# Fitting antibody loops to an acidic helical surface

How can a binder satisfy a surface where negative charges lie among aromatic rings? Carboxylates need water or polar partners, while rings favor close, nonpolar company. This is the problem posed by our target, a colicin immunity domain-containing protein from *Campylobacter concisus*. All structures and binding effects here are computed, and none has been tested experimentally.

Target sequence: MSYNNFLELMNDFVNNKISADIYQTYFFKLLHDDNEFFDKYYDIMQDLFYDVEEYCSNKQLRNDGEIDEYELKNSTINTLKLIRIQE

Starting antibody Fv: VH: EVQLVQSGAEVKKPGESLKISCKGSGYFFYIYWIGWVRQMPGKGLEWMGDIQIYDSETTYSEKFKVQVTISADKSISTAYLQWSSLKASDTAMYYCARIRHRIQGGITPYMDYWGQGTLVTVSS VL: DIVMTQTPLSLSVTPGQPASISCRSSQSLVNSGGNNLLHWYLQKPGQSPQLLIYKASNRFSGVPDRFSGSGSGTDFTLKISRVEAEDVGVYYCSQTLEYPLTFGQGTKVEIK

Here is the predicted structure of the unmutated complex.
């Protein structure tokens, strides 16, 4: 499985087609490549990035500032809504 | 692991130019800002300015605005602080710090990771 | 400019005892989203500053739970429930509500 755009990745996560761990992994992979989508929606995607970075799957290791998969999904849903408003 | 690694200590004379560096690693440099903080010998911390790496937009403290230039080269994950003409009063420790700049929920910037510091000594 | 005033400027603590540091700002640090943009840093001897508490009460990653922050608006407090030898250094509060970003004068914490 591979992803070449953020919209596909975000929609698959929101629709439960991929886990939060897979979502985080491919989010960082897409960001390592130059990405016109991320640049176009920079302010919105920057905030989502912080949430993706703060995601920790292990409840016992999760720090005060880290978030779970439910919180990450809500953040991703909100990001998709904001992007649609700008279209 | 997030790291900010600064260039080494400098001993300079008044009137000389200097450019010190701050290289970020272990994170996506492009997404964050870099701030510069001065600490004069035996004194507290002073914010000098910062740069949004994404578009190179800079904001300066009025105290430092004409004295230094802040810049970055995102291709090598490096921010810079530079003087065209050093003064003895520029003798200080200079820190870079990564700024997390969240927009939603009101603008909420804060410095989370700091470089090890660059000691600049300017003596006649 | 927002002036940040710390008290005390120096503090001598017996190991295992609590410590409390106050930071007062010349104006409210609450942003449009209801967040208090007040942060606490520790600069240990010979080291760079390190973040302890952000947005008044949130512990940064890896910071021991003996550190806690509280307060809102203009009055903020950093507490150390049981001071350890490794807690020695200068503590700074900082505001990021508006430019220029400013720091308190620092509070030097020593073990006696």
């Amino acid at each position: 499985m591979s992803y070449n755009n953020f919209l596909e990745l975000m929609n698959d996560f929101v629709n439960n087609k991929i886990s939060a761990d897979i979502y985080q992994t491919y989010f960082f992979k897409l960001l390592h490549d130059d990405n016109e989508f991320f640049d176009k929606y920079y302010d919105i995607m920057q905030d989502l990035f912080y949430d993706v970075e703060e995601y920790c799957s292990n409840k016992q290791l999760r720090n005060d500032g880290e978030i779970d998969e439910y919180e990450l999904k809500n953040s991703t849903i909100n990001t998709l809504k904001l992007i649609r408003i700008q279209e | 692991e997030v790291q900010l690694v600064q260039s080494g200590a400098e001993v300079k004379k008044p009137g000389e130019s200097l450019k010190i560096s701050c290289k970020g690693s272990g994170y996506f440099f492009y997404i964050y800002w870099i701030g510069w903080v001065r600490q004069m010998p035996g004194k507290g911390l002073e914010w000098m300015g910062d740069i949004q790496i994404y578009d190179s937009e800079t904001t300066y403290s009025e105290k430092f605005k004409v004295q230094v230039t802040i810049s970055a080269d995102k291709s090598i994950s490096t921010a810079y602080l530079q003087w065209s003409s050093l003064k003895a009063s520029d003798t200080a420790m200079y820190y870079c710090a990564r700024i997390r700049h969240r927009i939603q929920g009101g603008i909420t910037p804060y410095m989370d990771y700091w470089g090890q510091g660059t000691l600049v000594t300017v003596s006649s | 400019d927002i002036v940040m005033t710390q008290t005390p400027l120096s503090l001598s603590v017996t190991p295992g005892q609590p410590a409390s540091i106050s930071c007062r700002s010349s104006q409210s640090l609450v942003n449009s989203g209801g967040n208090n943009l007040l942060h606490w840093y520790l600069q240990k001897p010979g080291q760079s500053p390190q973040l302890l508490i952000y947005k008044a009460s949130n512990r940064f990653s890896g910071v021991p739970d003996r550190f806690s922050g509280s307060g809102s608006g203009t009055d903020f407090t950093l507490k150390i429930s049981r001071v350890e030898a490794e807690d020695v250094g200068v503590y700074y509060c900082s505001q990021t509500l508006e430019y220029p970003l400013t720091f308190g004068q620092g509070t030097k914490v020593e073990i006696k």

Numbering is sequential along each chain. Binder residues are marked VH or VL, and unmarked residues belong to the target. Each variant is made from the running best and compared with it.

## CDR-H3 and the light-chain edge

Does VH R100S weaken or strengthen predicted binding? Neither; it holds steady. The arginine lies against target Y50, hydrogen-bonds to its backbone and forms a salt bridge with E54, whereas serine only grazes Y50. Those contacts may bring little net benefit, since a long, charged side chain gives up water and mobility to make them. The start remains the running best.

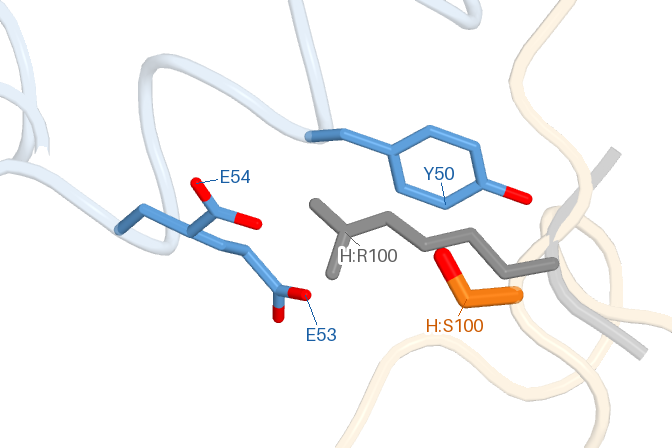
VH R100S beside target Y50, E53 and E54, with the old side chain gray, the new one orange and the target's residues blue. Only one of the repeated predictions is pictured each time, with dashes for its possible hydrogen bonds; the discussion ignores those that don't recur across predictions.

Is modeled binding better after VL R59Y, or not? Not better; it is about the same. This CDR-L2 arginine pairs with D64 in a target loop, and tyrosine makes only glancing contact there. Water may compensate for the missing salt bridge. The arginine stays.

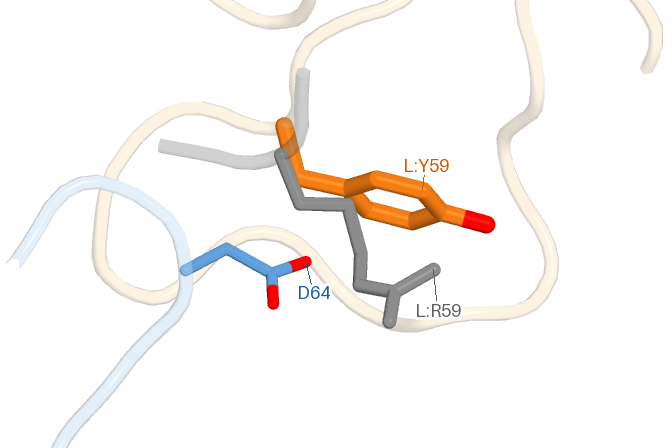
VL R59Y beside target D64.

Is VH H101A predicted to strengthen or weaken binding? Strengthen it, so this variant becomes the running best. The position hydrogen-bonds to target Q46 and Y50 through its backbone, which alanine can also do. Next door, VH R102 gains contact with D47 and a hydrogen bond to its backbone, suggesting that the smaller side chain lets the loop settle differently.

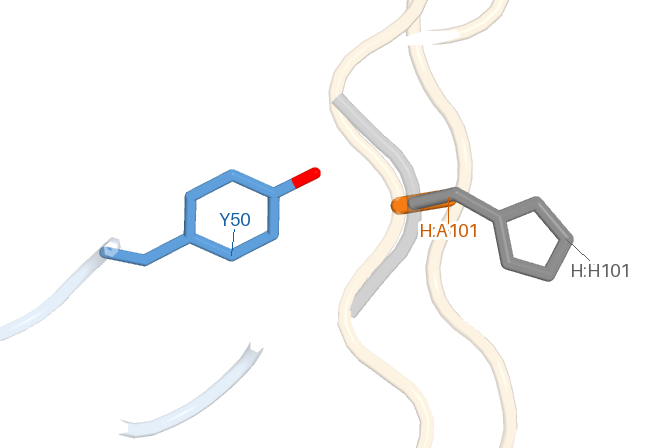
VH H101A beside target Y50.

Put plainly, does VH R100K help or harm predicted binding? It helps, and lysine is carried forward. In the running best, arginine forms salt bridges with target E53 and E54. Lysine keeps the E54 bridge and still rests against Y50, but loses the E53 bridge and the hydrogen bond to the Y50 backbone. Elsewhere, VH I31 gains contact with Q46, while VH R102 loses its bond to the D47 backbone. These exchanges do not readily explain the improvement.

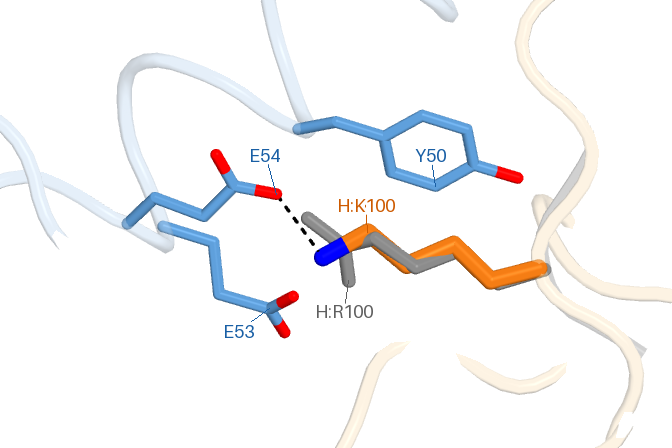
VH R100K with target Y50, E53 and E54.

Does the VH A101H variant gain or lose predicted affinity? It loses affinity. Restoring histidine adds a backbone hydrogen bond to target Y50 alongside the one to Q46, but VH Y30 loses its contact with Y42. An added bond evidently need not improve the whole interface, and alanine stays.

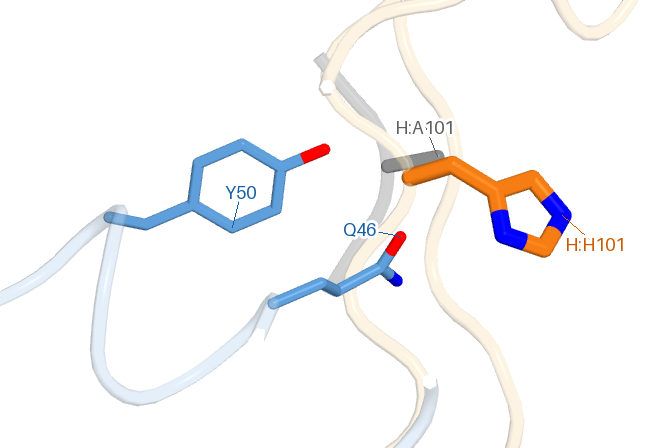
VH A101H with target Q46 and Y50.

Does VL Y54Q weaken or strengthen modeled binding? Neither, really. This framework tyrosine only brushes target G65, and glutamine finds no lasting partner, so there is probably little at stake. VH I31 also loses contact with Q46 at no apparent cost. The running best is unchanged.

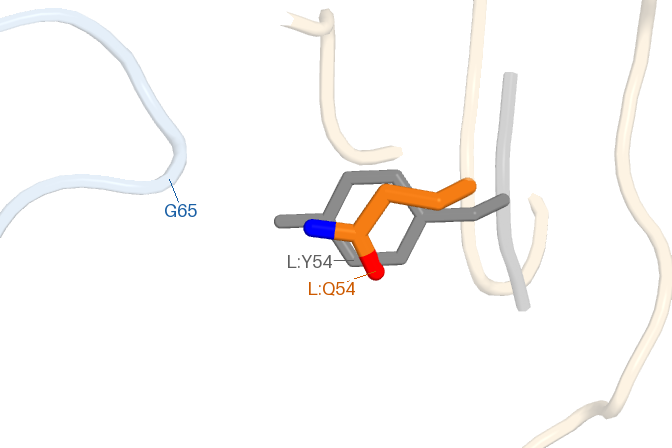
VL Y54Q near target G65.

## The base of CDR-H3 and the other loops

Is predicted binding better after VH R98T, or not? Not; it is far worse, and the mutation is dropped. The arginine has no consistent contact with the target, yet with threonine the complex cannot be modeled reliably. Arginine may support the shape of CDR-H3 from its base, but the contacts cannot establish a cause.

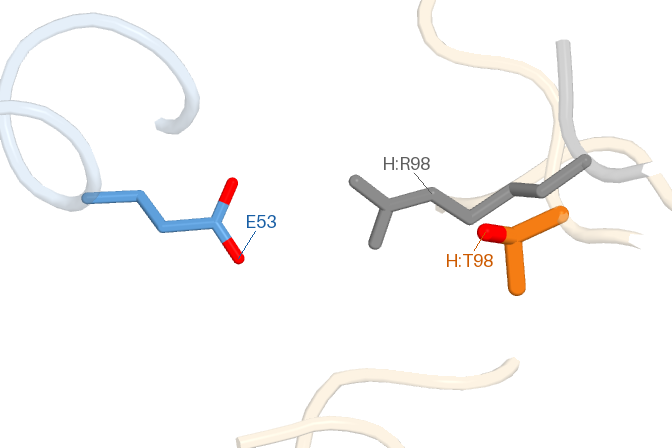
VH R98T with target E53.

Is VH Y27H/Y32R predicted to strengthen or weaken binding? Weaken it greatly. VH Y32 lies against target F49 and Y50 and hydrogen-bonds to E53, suiting both the aromatic and the acidic character of the site. In the variant the binder shifts, and VH R32 meets Y42 and pairs with D43 instead. VH H27 reaches target F28, F49 and E53, where its predecessor had no regular partner, while VH F28 loses L31 and H32. The new contacts apparently cannot replace the original hydrophobic fit. Neither mutation can be blamed alone, and neither is kept.

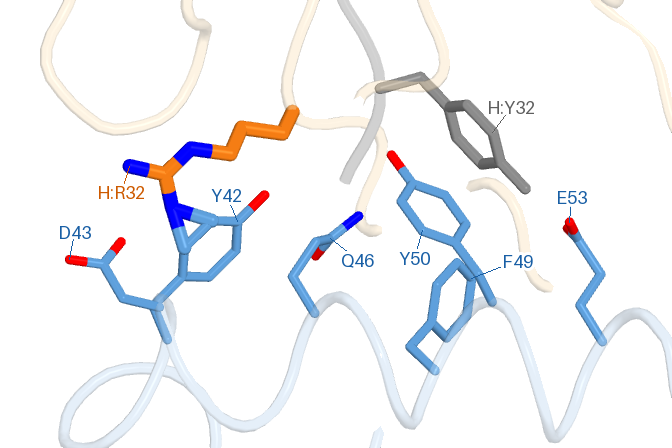
VH Y32R with target Y42, D43, Q46, F49, Y50 and E53.

Does VH Y54N help or harm computed binding? Neither. In CDR-H2, asparagine keeps the tyrosine's contact with target Y42 but lacks its hydrogen bond to the D39 backbone. That bond may be dispensable, or offset by the one VH R102 regains with the D47 backbone. The variant is set aside.

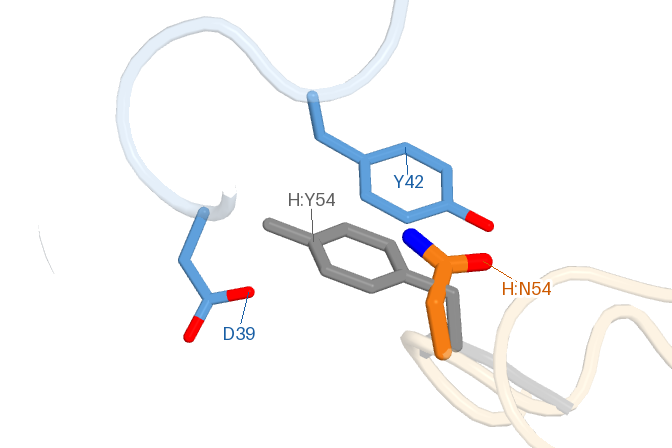
VH Y54N beside target D39 and Y42.

Does VH I31H/Y32V gain or lose predicted affinity? It loses a great deal. VH I31 nestles among target L31, F38, Q46, F49 and Y50, and its backbone hydrogen-bonds to Y42 and Y50. Histidine occupies much the same place but loses Y50, and its backbone bonds to Q46 instead. Valine gives up the tyrosine's hold on F49 and E53 and scarcely reaches Y50. VH A101 also loses its bond to Q46. A polar ring in a greasy patch and a missing aromatic side chain are both plausible causes, which this variant cannot separate. The running best stands.

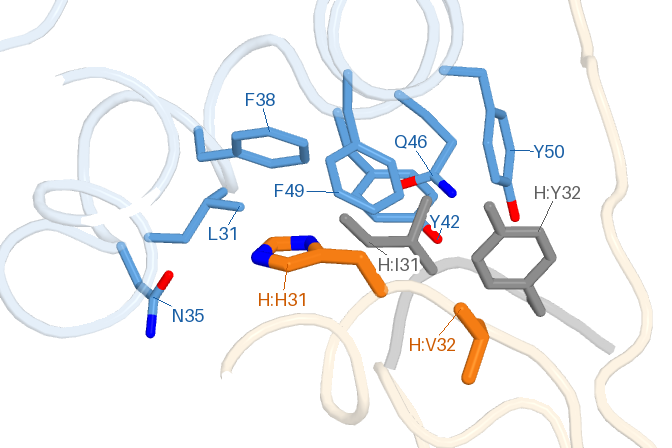
VH I31H/Y32V among target L31, N35, F38, Y42, Q46, F49 and Y50.

Does VH Y54H/VL N58I weaken or strengthen predicted binding? It strengthens it, and both mutations join the running best. Histidine stays against target Y42 while giving up the bond to the D39 backbone. Isoleucine leans on D64, whereas the asparagine had no persistent target contact. Added packing at this loop could contribute, but neither mutation is tested alone, so the credit belongs to the pair.

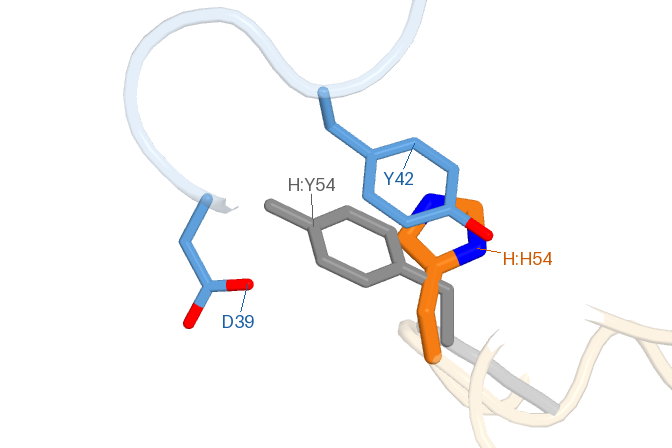
VH Y54H beside target D39 and Y42.

## Heavy-chain loops along the helical face

In this background, is modeled binding better after VH A101H, or not? Not better; it is essentially unchanged, so alanine stays. Histidine again adds a backbone bond to target Y50. This time VH Y30 gains a backbone bond to Y42 rather than losing contact with it, which may explain why the same mutation is now tolerated.

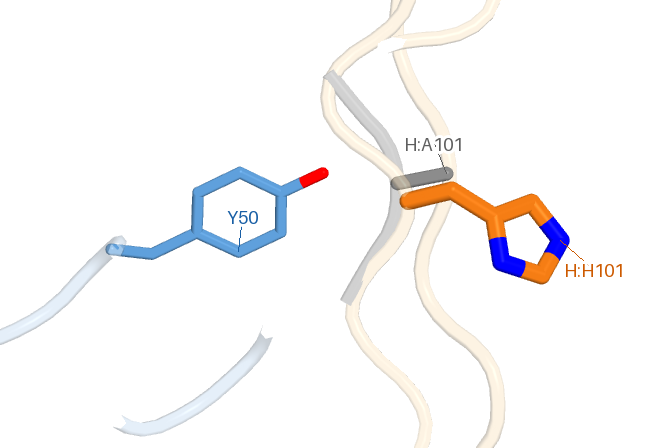
VH A101H beside target Y50.

Is VH Y30F predicted to strengthen or weaken binding? Neither; it stays about level. Removing the hydroxyl ends the hydrogen bond to target D39, and the ring trades F38 for L31 while remaining against Y42. The ring therefore seems to matter more than the hydroxyl. The running best keeps tyrosine.

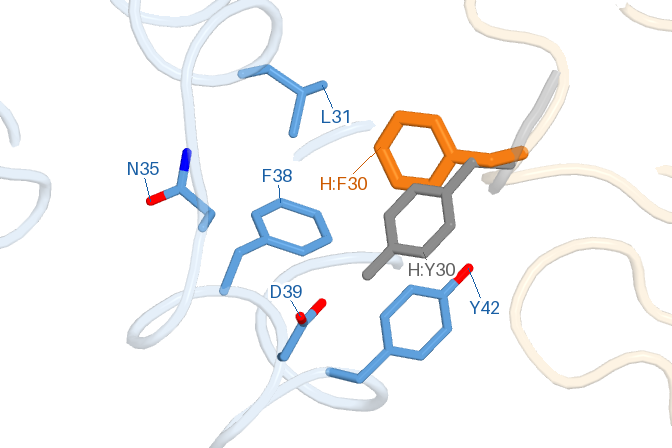
VH Y30F with target L31, N35, F38, D39 and Y42.

Does VH I103L help or harm predicted binding? Neither, really. Leucine adds contact with target D43 and Q46, and both isomers hydrogen-bond to D47 through the backbone. That shared bond may be the position's main contribution. Isoleucine is retained.

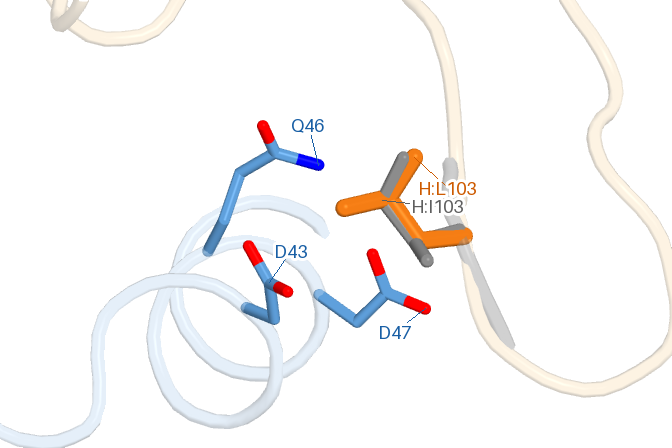
VH I103L with target D43, Q46 and D47.

Does the VH R102Q variant gain or lose computed affinity? It loses affinity. Glutamine still lies against target D47 and Y50 but, being neutral, cannot form the arginine's salt bridges with D51 and E54. VH K100 also loses a bridge to E53 that it makes in the running best. Positive charge appears valuable over this acidic cluster, and arginine stays.

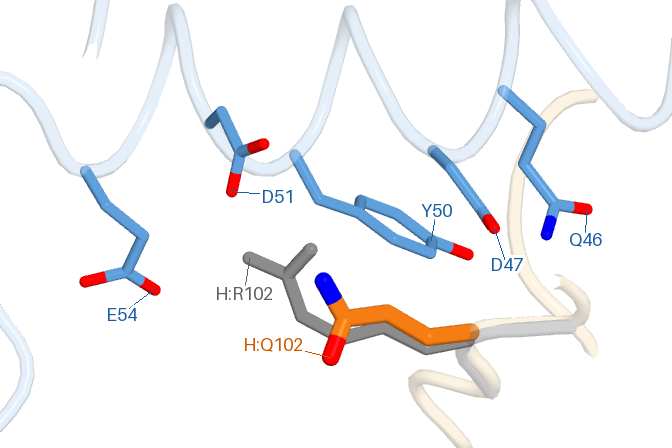
VH R102Q with target Q46, D47, Y50, D51 and E54.

Does VH A101I weaken or strengthen predicted binding? It weakens it, and alanine is kept. The backbone bond to target Q46 survives, but neighboring VH R102 loses contact with D47. A branched side chain may disturb the loop's fit, although histidine's mixed results suggest that size is not the whole explanation.

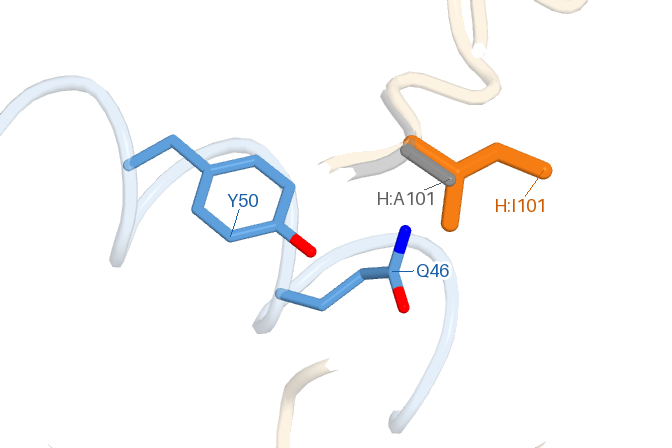
VH A101I beside target Q46 and Y50.

## The whole interface

The best design overall carries VH Y54H/R100K/H101A and VL N58I. It is predicted to bind far better than the start, and its interface is modeled with confidence.

Its sequence: VH: EVQLVQSGAEVKKPGESLKISCKGSGYFFYIYWIGWVRQMPGKGLEWMGDIQIHDSETTYSEKFKVQVTISADKSISTAYLQWSSLKASDTAMYYCARIKARIQGGITPYMDYWGQGTLVTVSS VL: DIVMTQTPLSLSVTPGQPASISCRSSQSLVNSGGNNLLHWYLQKPGQSPQLLIYKASIRFSGVPDRFSGSGSGTDFTLKISRVEAEDVGVYYCSQTLEYPLTFGQGTKVEIK

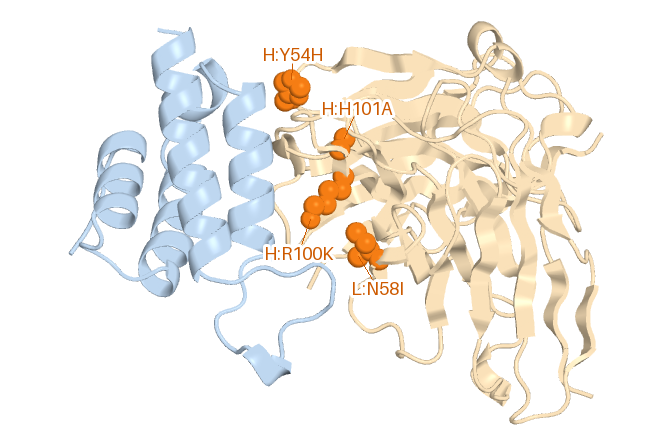
The whole final complex, with the target pale blue, the binder pale orange and the side chains that differ from the start as orange spheres.

What, then, does this target want? The predictions favor hydrophobic and aromatic side chains in CDR-H1: VH F28 against target F28, L31, H32 and F49, VH I31 among L31, F38, F49 and Y50, and VH Y32 spanning F49, Y50 and E53. Either tyrosine or phenylalanine serves at VH position 30.

In CDR-H3, they favor a positive VH R102 facing D51 and E54, and a small VH A101, with the loop's backbone bonding to Q46 and D47. Lysine does best at VH position 100, though charge alone does not explain why. Around this center, they favor VH H54 against Y42 together with VL I58 against D64, while the VL R59 salt bridge appears replaceable.

They argue against neutralizing VH R102 or placing isoleucine at VH position 101, where histidine is at best tolerated. They argue most strongly against the paired CDR-H1 mutations that remove VH Y32, and against exchanging VH R98 for threonine, even though that arginine has no lasting contact with the target.